Engineer: The surface our antibody Fv covers spans several strands and a neighboring helix, mixing hydrophobic and charged side chains. It belongs to Legionella secretion system protein D, from Flavobacteriales.

The target sequence is: MKYNMETQINDEFRDLKDELKKLNIEVLKIEKIGNGNMDFHEVFYKSPRFEEVKSVYVHLEKIDELIERFKEAYQ

The starting design is: VH: QVQLQQSGPRLVRPSQTLSLTCAISGDSDLTLILILNWIRQSPSRGLEWLGYTALGADQENDYAVSVKSRITVNPDTSRNQFTLQLNSVTPEDTALYYCARIESGSGFKYWGQGTLVTVSS VL: QSALTQPASVSGSPGQSITISCTGTSSNIGGNDYVSWYQQHPDKAPKVLLYYVNLRPSGVSSRFSGSKSGNTASLTISGLQAEDQADYHCSSYVSGFTSVFGGGTKLTVL

Here is the predicted structure of the unmutated complex.
């Protein structure tokens, strides 16, 4: 469970972490949320624009779309 | 700013269906999934979560056990709205009804203005 | 019958610290960190104070802090002020996005 699933999730989120780092956004934690039928993940991050920790929900299949939205919002 | 604006009748007769609408505006470009909720409040029961729907993913709903047989929460993506329908109401359903929205991990950060619904003859 | 148990009332004097408890089970408070707290003044909608146990949204005073141990979450208000007089509610996710609330706590500032 833990190392295999976390490694897979970390690999799929690695591009997100790397692209957000280029925008000075630090991913702090990624937590799986949902009932198993829905694989939502909550990405907690620290942005230079806000003092508070922020987060977003994303499906694994939408990670690339989330990256593009961050780029559009921060570039 | 995200804003939730409620509408619907304030008086409903027993055995009828209570219908409320919540309109959403001001969402950020980062929001892929909206989790939209109905919550009610009465002096005897306090805050009571009723159910949710998700927008931006395959349609997903779930409801509180206490109302599950009588409740439907539906999104209306074209109007940026969602609705509550509670069937077969009784005076026990008299309450202040709120729509509320989770901002990704922030709990219920956005609340509608509230609609006091009275169920009586 | 609320799924989460809070004291019905608490009181304190200006400048003091007070703590409001919220006790659930391993299926909610004890099983996840999606615990949130709300302040509600009369005739107003609830306002989120804390989420994810102890994270504060922008605009919420650092006088509000949260913690969790086992099945019990706690809200602490330090440096109590008159405007803190309000109802306080806790909430926890149960499964996915299903939620439960506590019964609420009326805080009186003496």
């Amino acid at each position: 469970m833990k190392y295999n699933m976390e490694t897979q999730i970390n690999d799929e989120f690695r591009d997100l972490k790397d692209e957000l780092k280029k925008l000075n956004i630090e991913v702090l934690k990624i937590e799986k949320i949902g009932n198993g039928n829905m694989d939502f993940h909550e990405v907690f991050y620290k942005s230079p624009r806000f003092e508070e920790v922020k987060s977003v929900y994303v499906h694994l299949e939408k990670i690339d779309e989330l990256i593009e939205r961050f780029k559009e919002a921060y570039q | 700013q995200v804003q939730l604006q409620q509408s619907g009748p304030r008086l409903v007769r027993p055995s009828q269906t209570l219908s409320l609408t919540c309109a959403i505006s001001g969402d950020s470009d980062l929001t892929l999934i909206l989790i939209l909720n109905w919550i009610r409040q009465s002096p005897s029961r306090g805050l009571e979560w009723l159910g949710y729907t998700a927008l931006g993913a395959d349609q997903e709903n779930d409801y509180a056990v206490s109302v599950k047989s009588r409740i439907t929460v539906n999104p209306d993506t074209s109007r940026n709205q969602f609705t509550l329908q509670l069937n077969s109401v009784t005076p026990e359903d008299t309450a202040l009804y709120y729509c509320a929205r989770i901002e990704s991990g922030s709990g219920f950060k956005y609340w509608g203005q509230g609609t006091l619904v009275t169920v009586s003859s | 019958q609320s799924a989460l148990t809070q004291p019905a009332s608490v009181s304190g004097s200006p400048g003091q610290s007070i703590t409001i408890s919220c006790t659930g089970t391993s299926s909610n408070i004890g099983g996840n960190d999606y615990v949130s707290w709300y302040q509600q003044h009369p005739d107003k909608a609830p306002k989120v104070l804390l989420y994810y146990v102890n994270l504060r949204p922008s605009g919420v005073s650092s006088r509000f802090s949260g913690s969790k141990s086992g099945n019990t979450a706690s809200l602490t208000i330090s440096g109590l002020q008159a405007e803190d007089q309000a109802d306080y509610h806790c909430s926890s996710y149960v499964s996915g996005f299903t939620s439960v609330f506590g019964g609420g706590t009326k805080l009186t500032v003496l």

Analyst: All structures and binding verdicts here come from computation, with no experimental measurement behind them. Numbering runs sequentially along each chain rather than following an antibody scheme.

Engineer: We begin with light-chain D33->Y and Y34->L. D33 sits near the like-charged target E31, while Y34 contacts target E31, I33 and E42, hydrogen-bonding to the last. What happens?

Analyst: Predicted binding is reduced, so the start remains the running best. The variant has no reliable pose. Position 34 may need a polar group for target E42, but the two mutations are not separated.

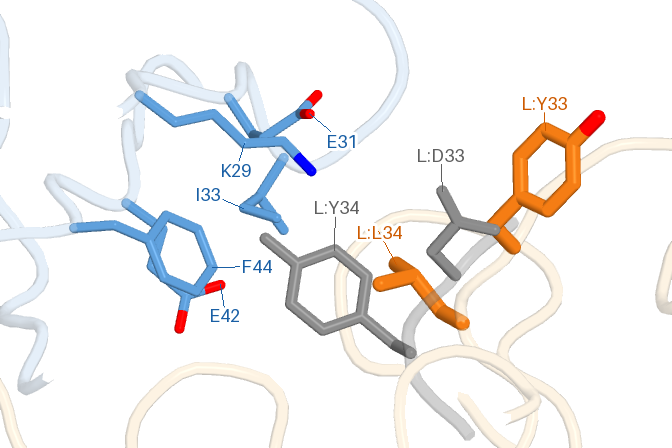
Light-chain D33->Y and Y34->L near target E31, I33 and E42, with old side chains gray, new ones orange and target residues blue. Throughout, dashed lines are the polar contacts of just the one model drawn; a bond that most other predictions lack is treated as absent in the text.

Engineer: Round 2 combines heavy-chain D29->E and E60->I with light-chain D33->N. D29's backbone bonds to target R69, E60 grazes target N35, M38 and F40, and D33 neighbors target E31.

Analyst: Predicted binding is essentially unchanged, and nothing is kept. Heavy-chain I60 rests against target M38 and F40 and the like-charge pairing disappears, but position 29 loses its bond. These effects may cancel.

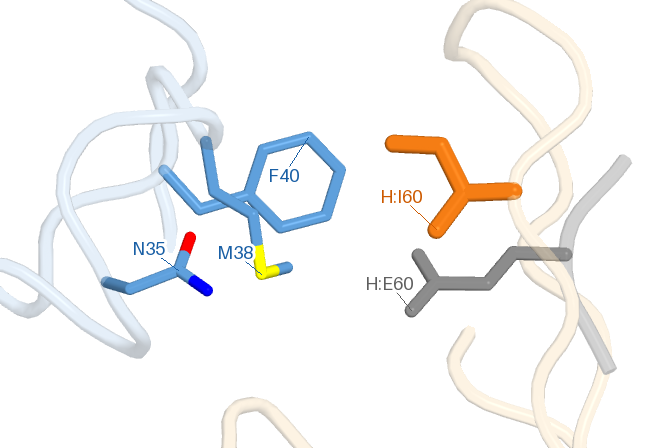
Heavy-chain E60->I beside target N35, M38 and F40.

Engineer: What about heavy-chain L32->M and G105->R with light-chain L55->Y? L32 lies against target E65, L66 and R69, G105's backbone bonds to target E42 and Y57, and L55 contacts target F44 and V53.

Analyst: It is about level by the score, so the start stays. The methionine adds target K62 and the arginine forms salt bridges with target E31 and E42. Lost packing at heavy-chain S104 and light-chain 55 may offset that.

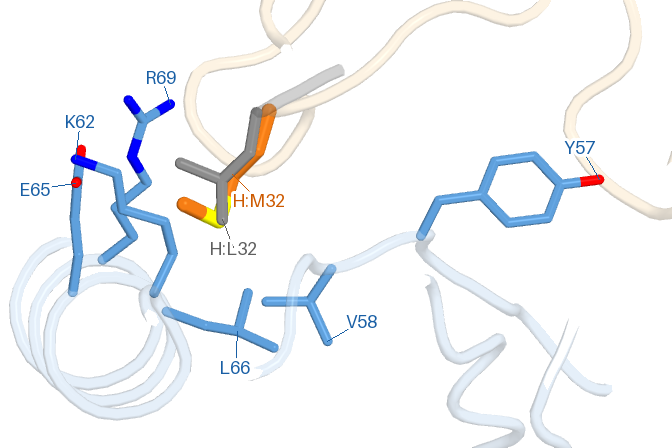
Heavy-chain L32->M among target K62, E65, L66 and R69.

Engineer: Round 4 brings heavy-chain I35->P with light-chain Y93->P and F97->T. I35 touches target Y57, Y93 touches target I33, and F97 covers both plus target F40.

Analyst: That gives a large predicted loss and is dropped. No dependable pose emerges. The prolines may distort their loops, and threonine is probably a poor substitute for a ring on that hydrophobic patch.

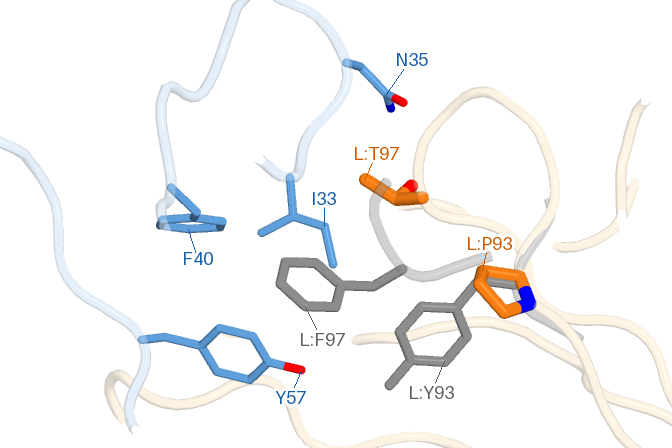
Light-chain Y93->P and F97->T, overlaid on the earlier pose, near target I33, F40 and Y57.

Engineer: Next are heavy-chain L30->Y, I33->F and A57->W. L30 contacts target R69 and F70, I33 contacts target F40 and V58, and A57 also meets target F40.

Analyst: The modelled interaction gets weaker, leaving the start in place. The binder's placement is uncertain. Three larger aromatics may crowd the interface, though none can be singled out.

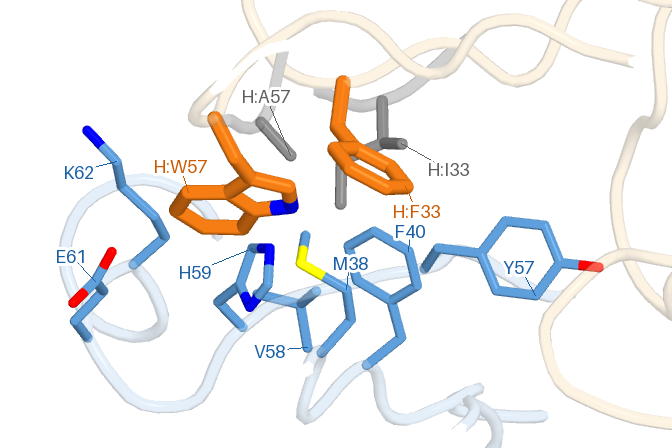
Heavy-chain I33->F and A57->W around target F40, V58 and H59.

Engineer: And heavy-chain L30->I alone, at that same contact with target R69 and F70?

Analyst: Predicted binding is improved, and this becomes the running best. Isoleucine touches the same two residues, while heavy-chain D29 and S104 lose backbone bonds. The contacts don't explain the gain, though the earlier branch in the side chain may fit the helix better.

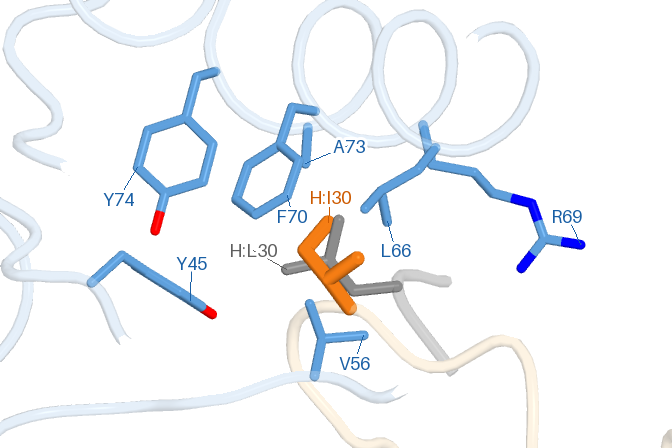
Heavy-chain L30->I near target R69, F70 and A73.

Engineer: Round 7 has the reversal, heavy-chain I30->L, plus heavy-chain E103->D and light-chain Y34->R. I30 contacts target R69 and F70, E103 forms a salt bridge with target K54, and Y34 bonds to target E42.

Analyst: There is no clear predicted change, so the running best holds. The arginine pairs with target E31 and E42, perhaps compensating for the shorter aspartate's lost bridge and the return to leucine.

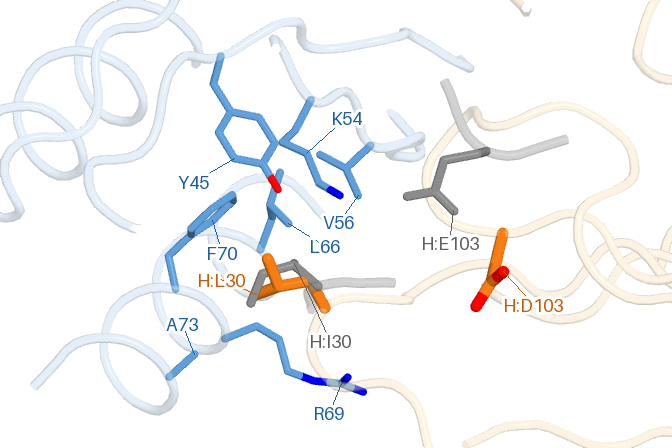
Heavy-chain I30->L and E103->D with target K54, R69 and F70.

Engineer: How does heavy-chain A57->I do by itself? The alanine sits against target F40.

Analyst: It is inferior by the score and is set aside. Isoleucine still meets target F40, and heavy-chain I30 and S104 even gain contacts, so the contacts leave this loss unexplained.

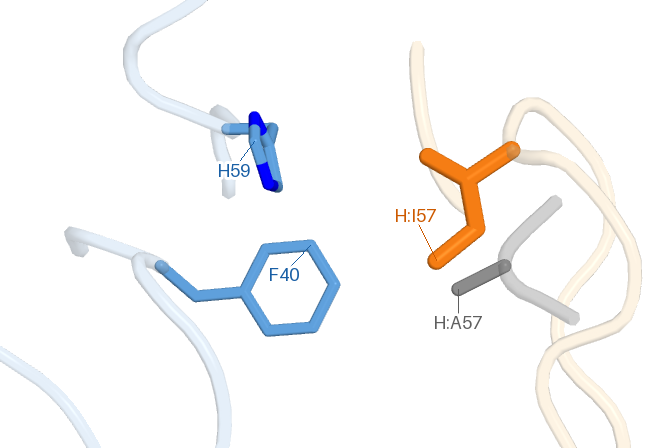
Heavy-chain A57->I beside target F40 and H59.

Engineer: Round 9 pairs heavy-chain I33->L with light-chain L55->I. I33 now contacts target F40 and Y57, while L55 only brushes target F44.

Analyst: Predicted binding is reduced, and neither is retained. The new leucine keeps both aromatic partners, whereas the new isoleucine makes no lasting contact. Shape may matter at either site, since hydrophobicity hardly changes.

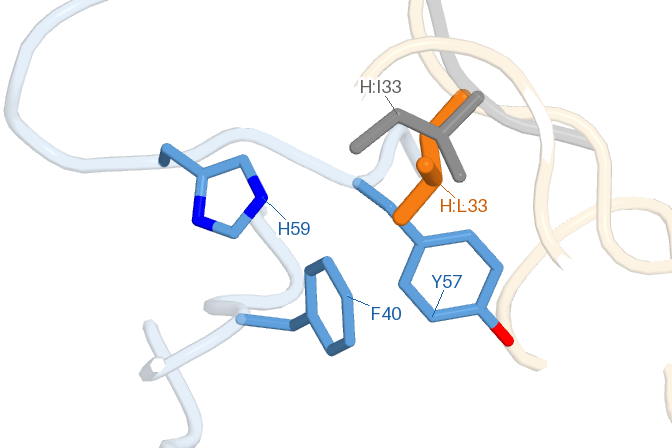
Heavy-chain I33->L near target F40, Y57 and H59.

Engineer: Then come heavy-chain I30->Y and light-chain P57->K and F97->I. I30 lies on target R69 and F70, P57 has no regular partner, and F97 covers target I33, F40 and Y57.

Analyst: The modelled interaction gets much weaker, and the variant is discarded. Without a trustworthy pose, the cause is unclear. Tyrosine at heavy-chain 30 and ring removal at light-chain 97 have each accompanied an earlier loss, so both are suspects.

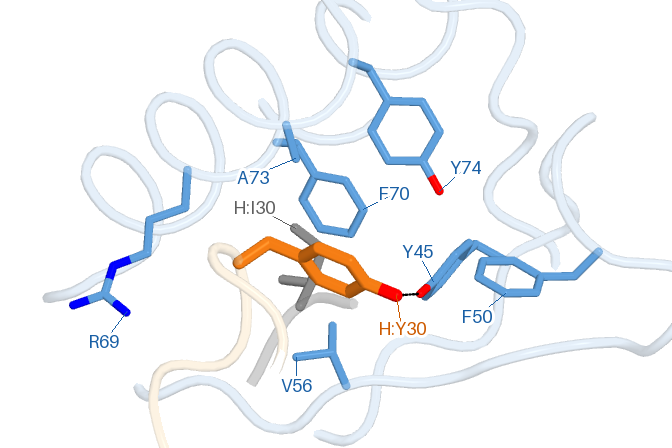
Heavy-chain I30->Y near target R69, F70, A73 and Y74.

Engineer: What of heavy-chain A57->L and S106->P with light-chain L55->I? A57 meets target F40, S106 skims target E42 and Y57, and L55 brushes target F44.

Analyst: The result is a predicted loss, so the running best stands. The leucine reaches target F40 and H59, but the other two new residues have no stable contact, and light-chain Y34 loses its bond to target E42. Proline may disturb that polar region.

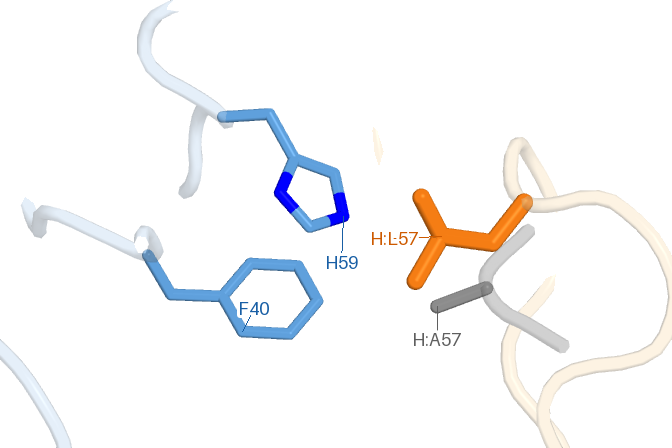
Heavy-chain A57->L beside target F40 and H59.

Engineer: Round 12 is heavy-chain G105->S with light-chain Y34->R. Both old residues hydrogen-bond to target E42, and Y34 also leans on target E31 and I33.

Analyst: Predicted binding is about unchanged, and neither carries forward. The serine adds a bond to target E42 and the arginine bridges to target E31 and E42. Lost packing at heavy-chain I30 and light-chain Y52 may balance those additions.

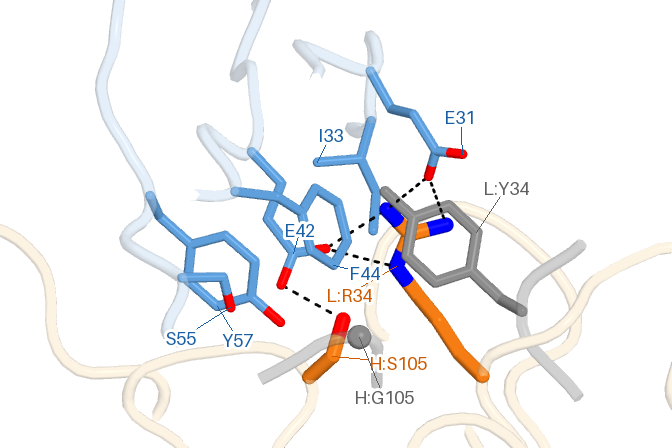
Heavy-chain G105->S and light-chain Y34->R around target E31, I33 and E42.

Engineer: And light-chain F97->W alone, where the ring covers target I33, F40 and Y57?

Analyst: It roughly ties by the score, so phenylalanine stays. Tryptophan covers the same residues, suggesting that either aromatic ring serves and extra area adds little.

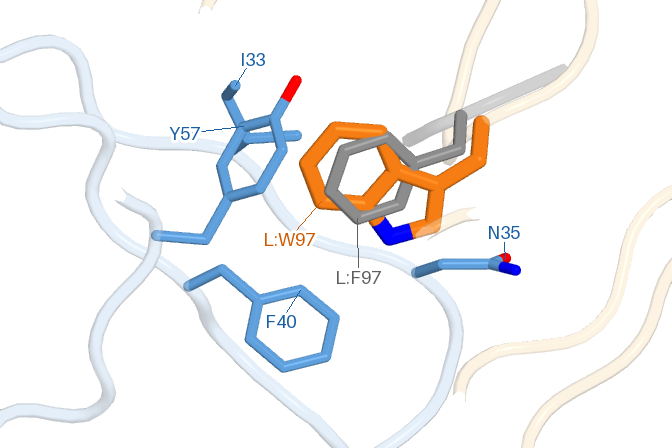
Light-chain F97->W with target I33, F40 and Y57.

Engineer: Round 14 makes heavy-chain T31->V, L32->M and I33->V. T31's backbone bonds to target R69, L32 contacts target E65, L66 and R69, and I33 contacts target F40 and Y57.

Analyst: This is a predicted gain, and all three join the running best. Position 31 keeps its bond and position 33 keeps target F40. The methionine holds the helix contacts while reaching target V56 and V58. Spanning helix and strand may help, but this mutation also appeared in a tied round, so it cannot take sole credit.

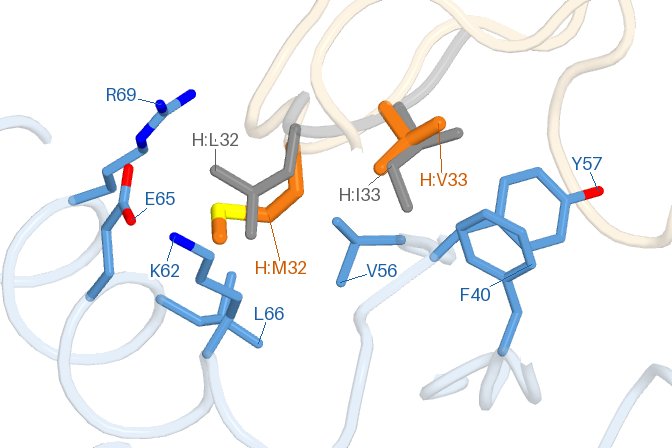
Heavy-chain L32->M and I33->V among target F40, V56, L66 and R69.

Engineer: Now take heavy-chain A57->I, I102->T and G107->A. Here A57 just grazes target H59, I102 rests on target Y57, and G107 has no consistent contact.

Analyst: The modelled interaction gets stronger, and the set is kept. The isoleucine contacts target F40 and H59, the threonine only skims target Y57, and the alanine stays unengaged. New hydrogen bonds reach target S55 and G34, while the bridge to target K54 goes. A57->I alone was a loss, so its effect may depend on its companions or on the smaller heavy-chain V33.

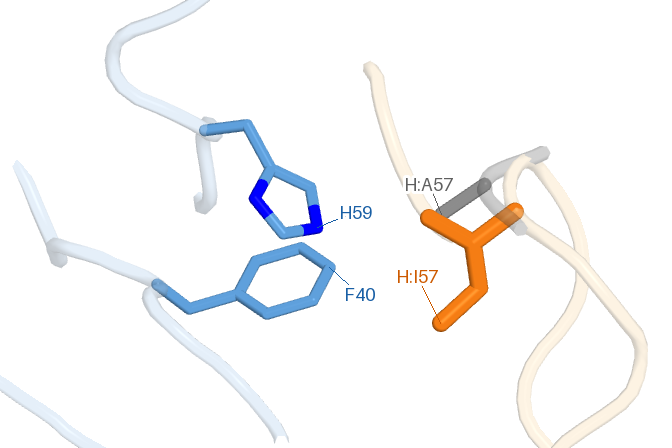
Heavy-chain A57->I with target F40 and H59.

Engineer: What follows from heavy-chain E103->D and S106->Q? Both old residues now bond to target Y57 through their backbones.

Analyst: The pair is superior by the score and enters the running best. Both backbone bonds persist, and heavy-chain D29 loses a bond to target Y74. Nothing in those contacts accounts for the gain.

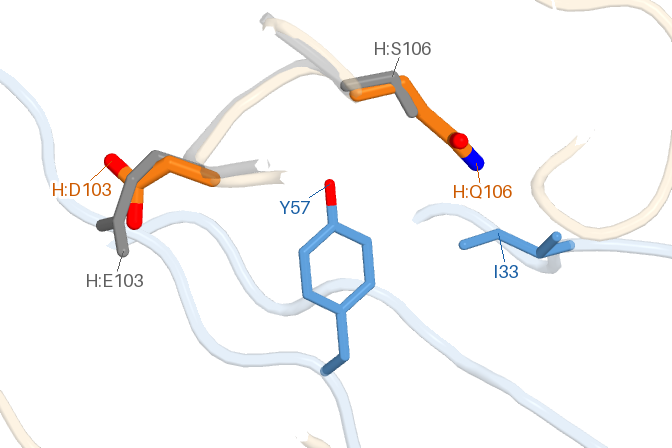
Heavy-chain E103->D and S106->Q near target I33 and Y57.

Engineer: Round 17 combines heavy-chain I35->V and light-chain Y93->G. I35 touches target Y57, while Y93 contacts target I33 and bonds to the backbone of target G34.

Analyst: Predicted binding is improved, and both are kept. Neither new residue holds a target contact, but heavy-chain V33 gains a backbone-to-backbone bond with target Y57, and heavy-chain T102 settles against that tyrosine. Smaller side chains may let the neighboring loops seat more closely.

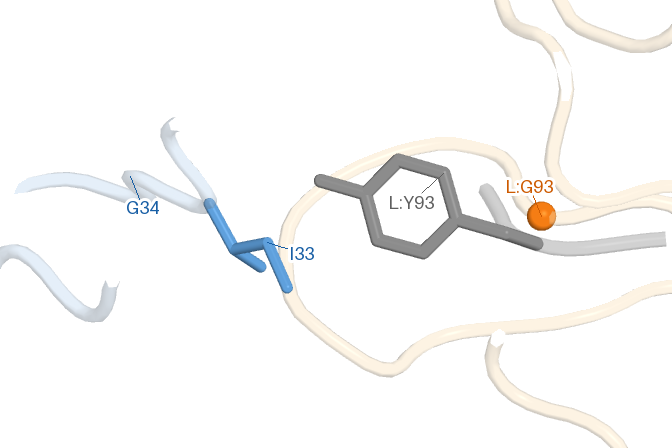
Light-chain Y93->G beside target I33 and G34.

Engineer: Which design comes out best overall?

Analyst: That last one, which is far superior to the start by the score and has a confidently predicted interface. It carries heavy-chain L30->I, T31->V, L32->M, I33->V, I35->V, A57->I, I102->T, E103->D, S106->Q and G107->A, plus light-chain Y93->G.

Its sequence is: VH: QVQLQQSGPRLVRPSQTLSLTCAISGDSDIVMVLVLNWIRQSPSRGLEWLGYTALGIDQENDYAVSVKSRITVNPDTSRNQFTLQLNSVTPEDTALYYCARTDSGQAFKYWGQGTLVTVSS VL: QSALTQPASVSGSPGQSITISCTGTSSNIGGNDYVSWYQQHPDKAPKVLLYYVNLRPSGVSSRFSGSKSGNTASLTISGLQAEDQADYHCSSGVSGFTSVFGGGTKLTVL

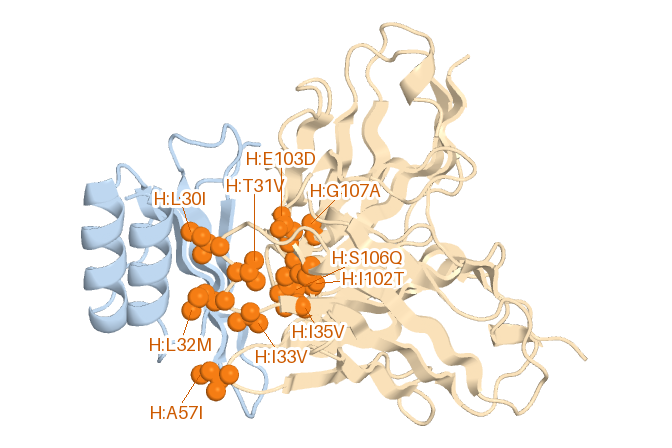
The whole final complex, with the target pale blue, the binder pale orange and side chains that differ from the start as orange spheres.

Engineer: So what does this target want from a binder?

Analyst: The predictions favor aliphatic side chains at heavy-chain 30 to 33: isoleucine against target R69, F70 and A73, methionine between helix and strand, and valine against target F40, Y57 and V58. Of the retained mutations, only L30->I shows a gain on its own. Heavy-chain I57, which ends up against target H59, E61 and K62, appears to suit only some surroundings.

They also favor backbone hydrogen bonds to target Y57 from heavy-chain 33, 103 and 106, alongside smaller residues at heavy-chain 35 and light-chain 93. An aromatic at light-chain 97 suits target I33, F40 and Y57, and a hydrogen-bond donor at light-chain 34 suits target E42. Light-chain Y52 covers target K29, E31 and F44, but is never varied.

Extra salt bridges to target E31 and E42 bring no net predicted gain in the combinations tried. The predictions disfavor sets that put prolines into the contact loops, load several bulky aromatics onto the heavy-chain face or remove the ring at light-chain 97.